# Fitting a nanobody to an Anaerovibrio DUF2268 protein

How can a binder satisfy a surface where lysines, acids and loop backbone lie beside hydrophobic side chains? Covering hydrophobic groups is generally favorable, but polar groups stripped of water need new partners. This site on a DUF2268 domain-containing protein from Anaerovibrio poses both tasks at once.

Target sequence: MMFTCNIDSFLENELVKIRGYFYKLMANFPNDSFEKMLGERKEWLPLIYMSDEVIVIPKGNGPFDKQLGKSIKKGYSVFIYHEAVKEYCCKFHLENEYESALSMVLAHEYFHSIHRIWDEKAYLQDASPRKGISMERKHQLTESLADYFAFSWLSSHEGSDYMAVAKHRKGLWKEYAPANWPYSSALVFVNSPEIFFEILRLLKSNPAMAYRKLSS

Starting nanobody: QVQLVESGGGLVQPGGSLRLSCAASGFTFEIHYMTWVRQAPGKGPEWIATIDDVSDTYYADSTKGRFTISRDNAKNTLYLQMTSLKPEDTALYYCARQDSGSGAEGFYGYRGPGTQVTVSS

Co-folded model of the target and the binder:
Amino acid sequence: MMFTCNIDSFLENELVKIRGYFYKLMANFPNDSFEKMLGERKEWLPLIYMSDEVIVIPKGNGPFDKQLGKSIKKGYSVFIYHEAVKEYCCKFHLENEYESALSMVLAHEYFHSIHRIWDEKAYLQDASPRKGISMERKHQLTESLADYFAFSWLSSHEGSDYMAVAKHRKGLWKEYAPANWPYSSALVFVNSPEIFFEILRLLKSNPAMAYRKLSS
Amino acid sequence: QVQLVESGGGLVQPGGSLRLSCAASGFTFEIHYMTWVRQAPGKGPEWIATIDDVSDTYYADSTKGRFTISRDNAKNTLYLQMTSLKPEDTALYYCARQDSGSGAEGFYGYRGPGTQVTVSS
Repeated sequence: MMFTCNIDSFLENELVKIRGYFYKLMANFPNDSFEKMLGERKEWLPLIYMSDEVIVIPKGNGPFDKQLGKSIKKGYSVFIYHEAVKEYCCKFHLENEYESALSMVLAHEYFHSIHRIWDEKAYLQDASPRKGISMERKHQLTESLADYFAFSWLSSHEGSDYMAVAKHRKGLWKEYAPANWPYSSALVFVNSPEIFFEILRLLKSNPAMAYRKLSS
Repeated sequence: QVQLVESGGGLVQPGGSLRLSCAASGFTFEIHYMTWVRQAPGKGPEWIATIDDVSDTYYADSTKGRFTISRDNAKNTLYLQMTSLKPEDTALYYCARQDSGSGAEGFYGYRGPGTQVTVSS
């Protein structure tokens, strides 16, 4: 596989806006832990790589069979698998919304990068091997938080391509919820946004309760 | 196509040592977190250890100090060095690629068939 260190000026500008939106969102729901952590890194942005790789997703319950993005620890980097995003747009008739779909993926991976900085133990470790919090449920929580953030970012753009992509993503959550698609748990946050912030507050101190909040 | 193939399991006496290997192919190994999981008969899967893309390591309390996870990115291989083995360590050991990000499925989206470790006299 080849990593390309191509930085699209669109994505760099979007990342600055996404960071600004993140701060605005968190300020409406004050959380000392996030604000103090981000205070040292409030100007920080991940490195963006536009990757030519196509990563086929193993058997799953979702609507698409290729990975769209990834966040890694090295350099706190995010990868955008742009060929997979093009294919995604083609499959779901979003060809005219390609930049907004890229922005969706970028916002999702940005949130993962922040989450990794904020609480790497909760991000990586099983909360309790003997108490039944599976790594699958941890994945469900982690991905649904990031997907909701991306949805919220897109939804903040009234009457735009972004809104079209947001509505599309929410539609997929609804369609694939019966199949237990992990990302469909983001519907909890659409219906009750306060649960999103409560979970973020609980992630370090009481992960088991955070999982219960997602299930309710 | 993604493949993970474990090896190095077997029968060992209590107090013994084994080194497990996991050969990976079909994906960019070095950017993925890699994980060892075990499953004893009649029990659910148990996370053992994870090594991230910068080779930082994380261990379950049950095996901390006895097991060492490592990786060789040039050989696309994950390792688990096990020492001071106990009968409670008897299980099927899997390596797994930790998947995350947009479009990813399951925390252990790909895993191998496993290698059996049996600790008994």

All structures and binding changes here are computed by a model, not measured. Residues are numbered sequentially along each chain, not by an antibody scheme. Every edit is made to the template, the best binder so far.

## Design 1

What comes of D to S at position 53 and S to R at position 100?

Predicted affinity falls sharply, and the starting nanobody remains the template. Its D53, in CDR2, hydrogen-bonds to the backbone of target K73 and K74, while its S100 backbone, in CDR3, bonds to target Q67. The variant cannot be placed reliably, and neither edit can be blamed alone.

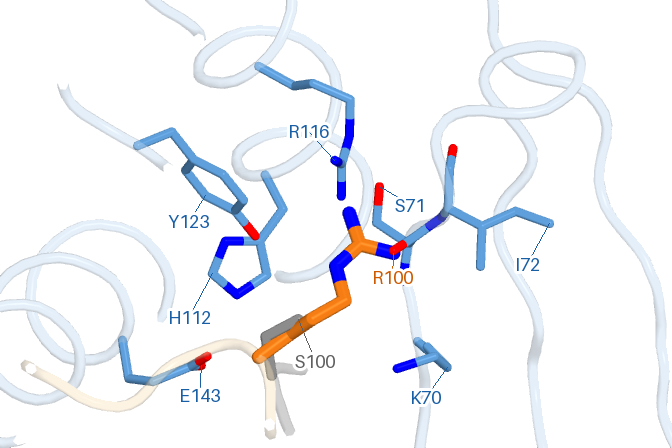
S to R at position 100 is overlaid on the template's pose, with the old side chain gray, the new one orange and target residues, including H112, R116 and E143, blue. In every panel, a dashed line is a polar contact in that particular model; the text goes by what most predictions agree on, which may be fewer bonds.

## Design 2

How does A to M at position 104 fare?

It is predicted to be harmless, with affinity about unchanged, and is not kept. The binder's alanine bonds through its backbone to target Y183. With methionine the pose shifts, and the side chain lies against target L68, V105 and H108. Binder G101 and S102 lose contacts, which may cancel the gain.

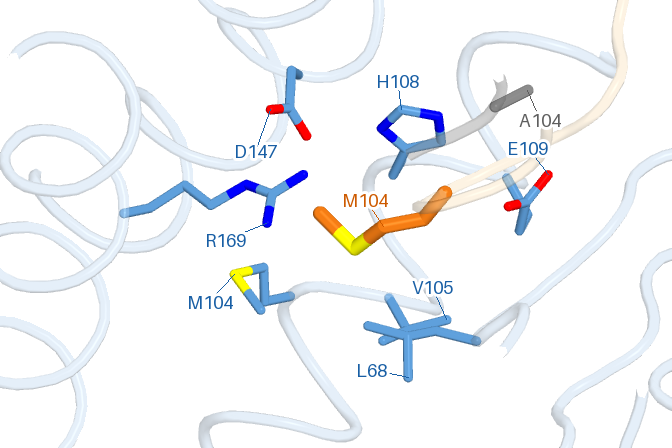
A to M at position 104 appears near target L68, V105 and H108, with the old binder overlaid on the new pose.

## Design 3

What about H to Y at position 32, G to F at position 103, G to K at position 106 and F to P at position 107?

Predicted affinity rises, and this becomes the template. In CDR1, Y32 keeps histidine's contact with target K70 and adds a hydrogen bond to target Q67. In CDR3, F103 trades glycine's backbone bond to target Y183 for packing against target L68, V105, H108 and E109.

Binder K106 bonds to the backbone of target K59, where glycine contributed little, and binder P107 adds target H139 to the existing M135 and E136 contacts. Burying the new phenylalanine ring plausibly helps, but the gain belongs to the whole set.

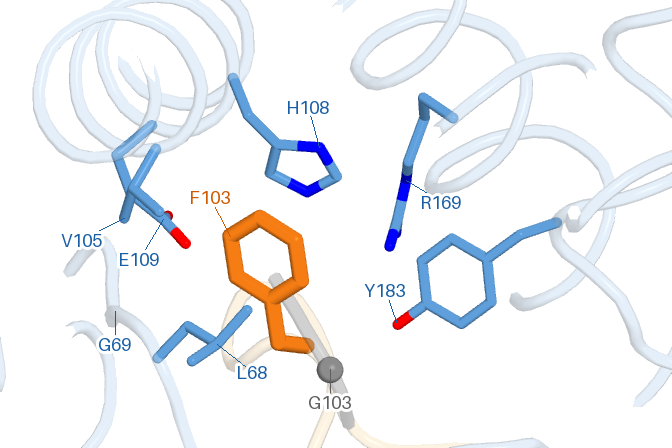
G to F at position 103 is shown among target L68, V105, H108 and E109.

## Design 4

What does E to L at position 105 do?

It is predicted to be very harmful and is dropped. The template's E105 rests against target G60 and hydrogen-bonds to the backbone of target G62. Leucine's side chain cannot make that bond, which may explain why no dependable pose emerges.

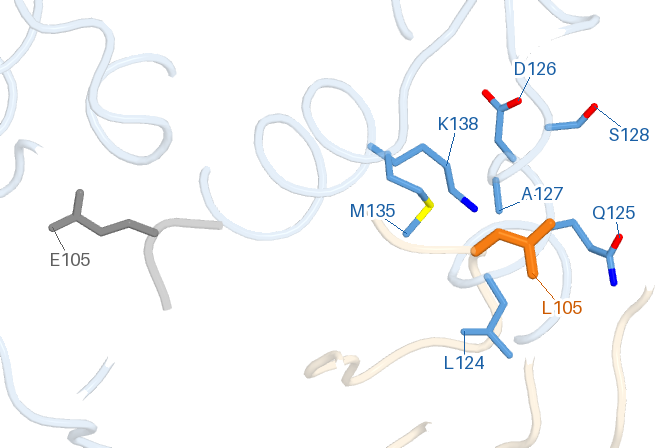
E to L at position 105 is overlaid on the template's pose, with target L124, D126 and M135.

## Design 5

What follows from D to S at position 53, Y to W at position 58, A to G at position 104 and K to V at position 106?

Predicted affinity decreases greatly, so the template stands. Each replaced residue makes hydrogen bonds: D53 to target K73 and K74, Y58 to target K73, A104 to target H139 and Y183, and K106 to target K59. Without a trustworthy pose, it is unclear which change matters.

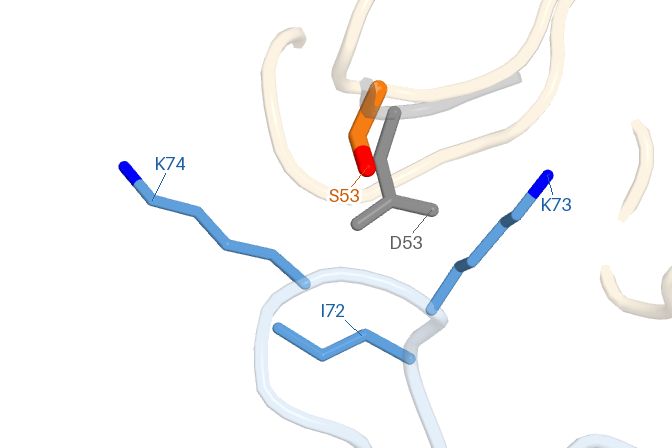
D to S at position 53 is overlaid on the template's pose beside target I72, K73 and K74.

## Design 6

How does E to Y at position 105 fare?

Predicted affinity falls steeply, the pose is uncertain, and glutamate stays. Tyrosine can hydrogen-bond, but it is bulky and neutral. Together with leucine, it suggests that the target loop around G62 prefers a carboxylate.

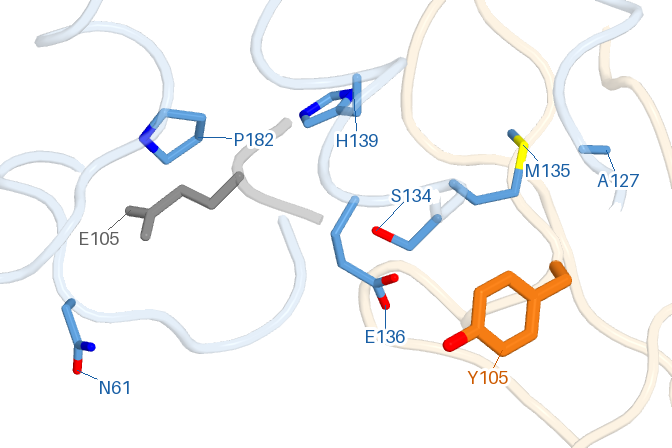
E to Y at position 105 is overlaid on the template's pose, with target N61, M135 and H139.

## Design 7

What about Y to L at position 32, S to R at position 102, P to L at position 107 and Y to W at position 108?

The set is predicted to be very harmful and is discarded. Template Y32 and S102 meet target Q67 and K70, while template P107 and Y108 cover target M135. Larger CDR3 side chains may crowd the site, but the modelled placement is too doubtful to tell.

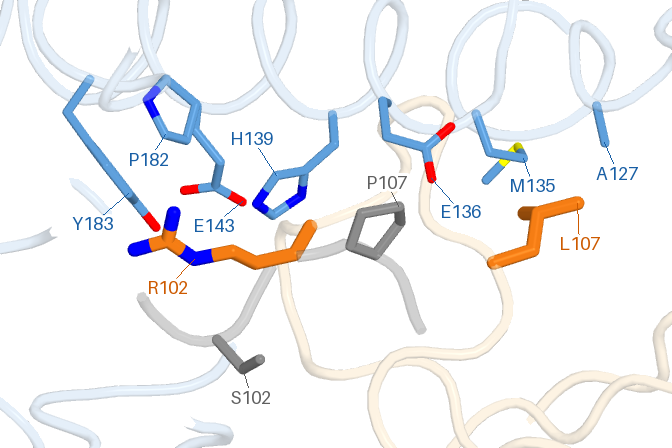
S to R at position 102 and P to L at position 107 are overlaid on the template's pose, with target M135, E136 and H139.

## Design 8

What comes of Y to H at position 32, F to G at position 103, K to D at position 106 and P to L at position 107?

Predicted affinity decreases, and the template is retained. Binder H32 lacks the bond to target Q67, G103 gives up the ring's packing, and D106 loses the bond to target K59. Binder L107 still meets target M135 and H139, but not E136. This supports the combined value of the design 3 contacts without separating them.

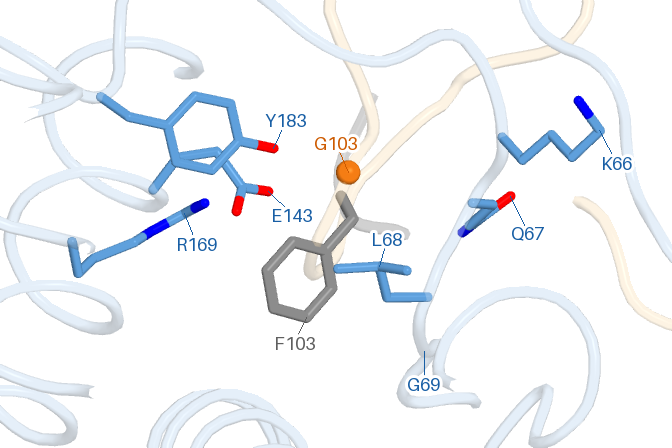
F to G at position 103 is shown with target Q67, L68 and Y183.

## Design 9

What does Y to D at position 32 do?

Predicted affinity falls, so tyrosine stays. Aspartate forms a salt bridge with target K70 but gives up the ring's contact with that lysine and the bond to target Q67. Binder G101 also loses backbone bonds, and binder R97 now lies near the like-charged target K70. The new ion pair apparently cannot repay these costs.

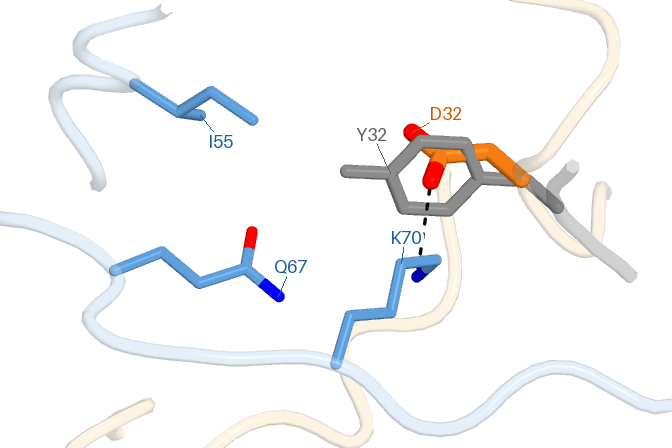
Y to D at position 32 is shown with target I55, Q67 and K70.

## Design 10

What follows from V to D at position 54, S to R at position 102, E to M at position 105 and K to N at position 106?

Predicted affinity decreases sharply, no credible pose is found, and nothing is kept. Template V54 lies against target K73 and K74, S102 against target Q67 and K70, and E105 and K106 bond to the target's K59–G62 loop. Losing the carboxylate is a likely contributor, given designs 4 and 6.

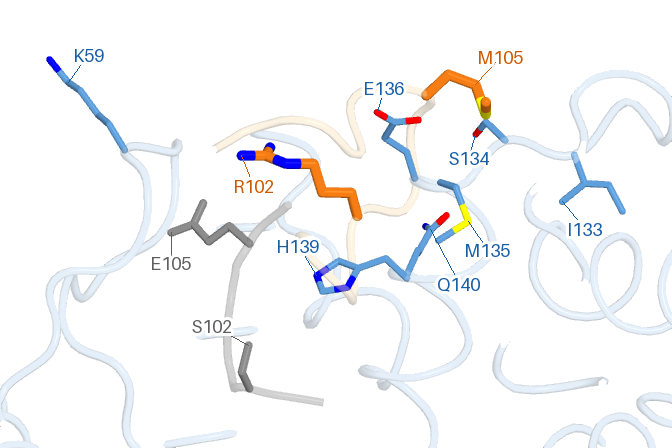
E to M at position 105 and S to R at position 102 are overlaid on the template's pose, with target K59, M135 and H139.

## Design 11

How does E to D at position 105 fare?

The edit is predicted to be helpful and joins the template. Aspartate keeps the contacts with target G60 and G62, and adds hydrogen bonds to target W181 and the backbone of target N61. Binder Q98 also gains contact with target M135. The charge is unchanged, so the shorter side chain probably positions the carboxylate better among the loop's hydrogen-bond donors.

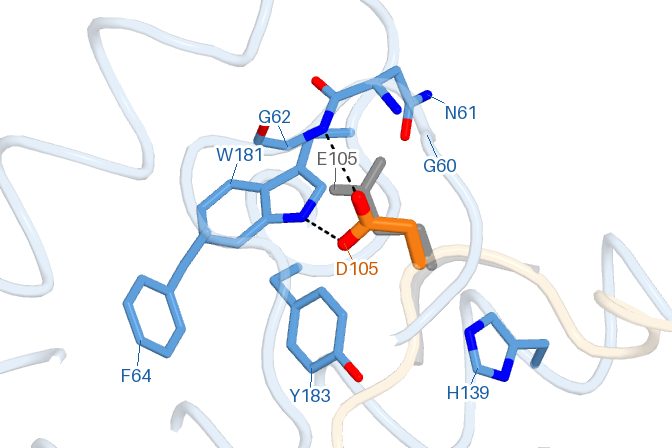
E to D at position 105 is shown with target G60, N61, G62 and W181.

## Design 12

What about D to I at position 52 and G to F at position 109?

Predicted affinity falls greatly, and both are dropped. Template D52 forms a salt bridge with target K73, and template G109 only grazes target P58. Lost charge pairing or added bulk could be responsible, but the unreliable pose cannot distinguish them.

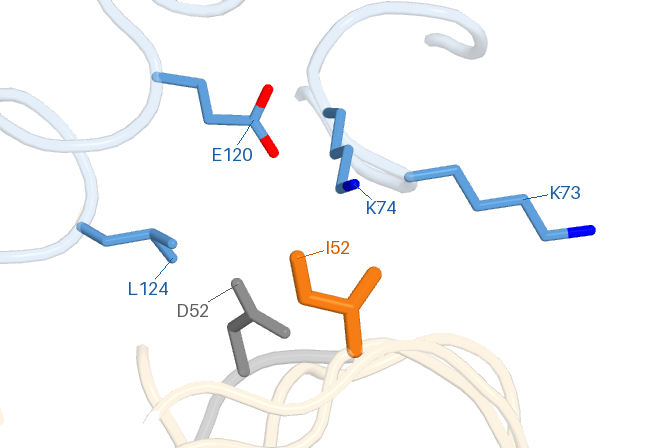
D to I at position 52 is shown with target K73, K74 and E120.

## Design 13

What comes of I to A at position 31, Y to H at position 33, D to V at position 105 and Y to V at position 110?

They are predicted to be very harmful, leaving the template unchanged. Its I31 contacts target K70 and F79, its Y33 bonds to target R116, and its Y110 meets target V56 and P58. The variant has no settled placement, though removing the acid at binder position 105 is again suspect.

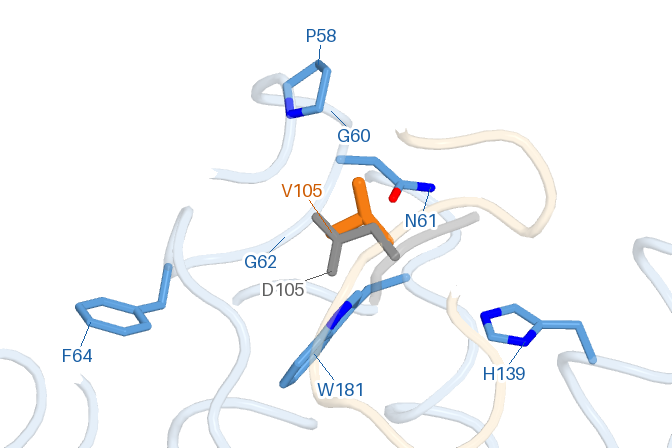
D to V at position 105 is shown with target G60, N61, G62 and W181.

## Design 14

What does G to K at position 101 do?

Predicted affinity decreases steeply, and glycine stays. The template's G101 backbone bonds to target E143 and to the backbone of target S71. Such a close approach may leave no room for a long side chain, or may need glycine's flexibility. The lysine variant gives no reliable structure to check.

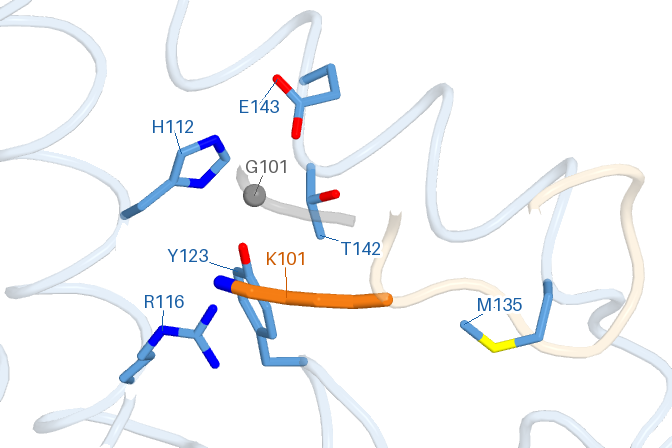
G to K at position 101 is overlaid on the template's pose, with target H112, R116 and E143.

## Design 15

What follows from V to E at position 54, G to R at position 101, D to L at position 105 and Y to W at position 110?

Predicted affinity falls sharply, the pose is doubtful, and the set is discarded. It alters residues facing target K73, K74 and P58, and removes both the glycine beside target S71 and the acid beside target G62. Earlier single edits suggest that either removal could suffice.

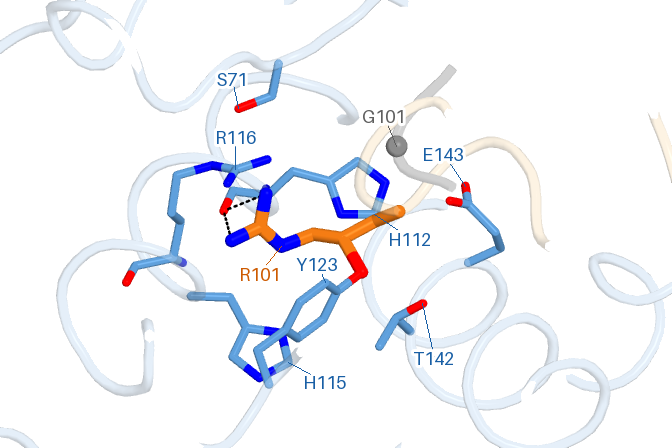
G to R at position 101 is shown with target S71, H112, R116 and E143.

## Design 16

How does Y to Q at position 33 fare?

It is predicted to be harmful and is not kept. This CDR1 tyrosine lies against target K73 and L124 and hydrogen-bonds to target R116, whereas glutamine merely brushes target L124. Polarity alone seems unable to replace the ring's reach and surface.

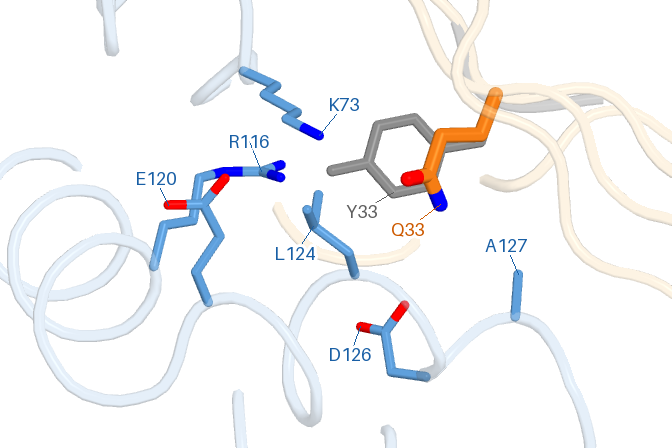
Y to Q at position 33 is shown with target K73, R116 and L124.

## Design 17

What about Y to A at position 58 and Y to T at position 110?

Predicted affinity increases, and both edits are kept. In CDR2, A58 gives up tyrosine's contacts with target K73 and L124. In CDR3, T110 loses the bond to the backbone of target V56 and scarcely reaches target P58. The contacts do not explain this gain.

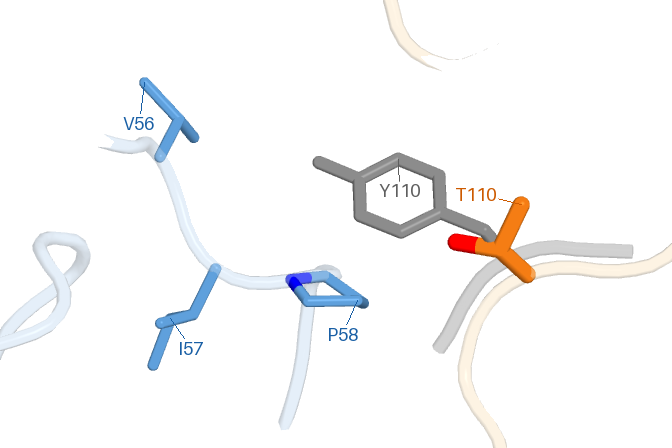
Y to T at position 110 is shown with target V56, I57 and P58.

## What does this target want from a binder?

Design 17 is the best overall, with predicted affinity far above the start. It carries Y32, A58, F103, D105, K106, P107 and T110.

Final nanobody: QVQLVESGGGLVQPGGSLRLSCAASGFTFEIYYMTWVRQAPGKGPEWIATIDDVSDTAYADSTKGRFTISRDNAKNTLYLQMTSLKPEDTALYYCARQDSGSFADKPYGTRGPGTQVTVSS

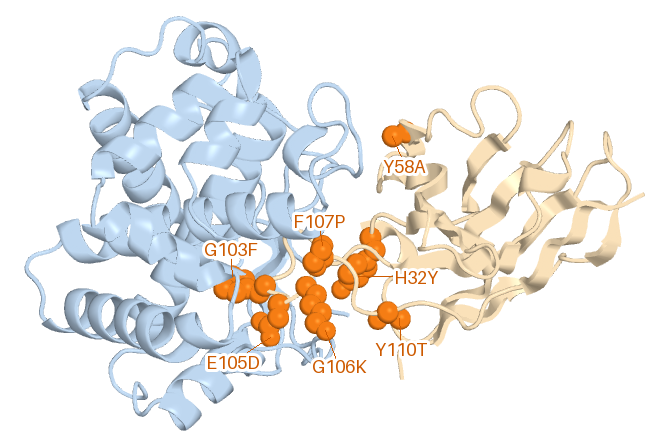
The final complex shows the target in pale blue and the binder in pale orange, with side chains that differ from the start as orange spheres.

Single edits give the clearest guidance. The predictions favor a short acid at binder position 105 for target N61, G62 and W181, and glycine at 101 for a close backbone approach to target S71 and E143. They also favor tyrosines at binder positions 32 and 33, each lying against a target lysine while hydrogen-bonding nearby.

With less certainty, grouped edits favor an aromatic ring at binder position 103 against target L68, V105 and H108, lysine at 106 by the target K59 backbone, and proline at 107 against target M135. Binder acids D52, D53 and D56 remain around target K73, while the tyrosines at binder positions 58 and 110 appear dispensable.

The predictions argue against hydrophobic or aromatic residues at binder position 105, long basic side chains at 100 to 102 (isolated only at 101), and trading the CDR1 tyrosines for smaller polar residues, even one that offers a salt bridge.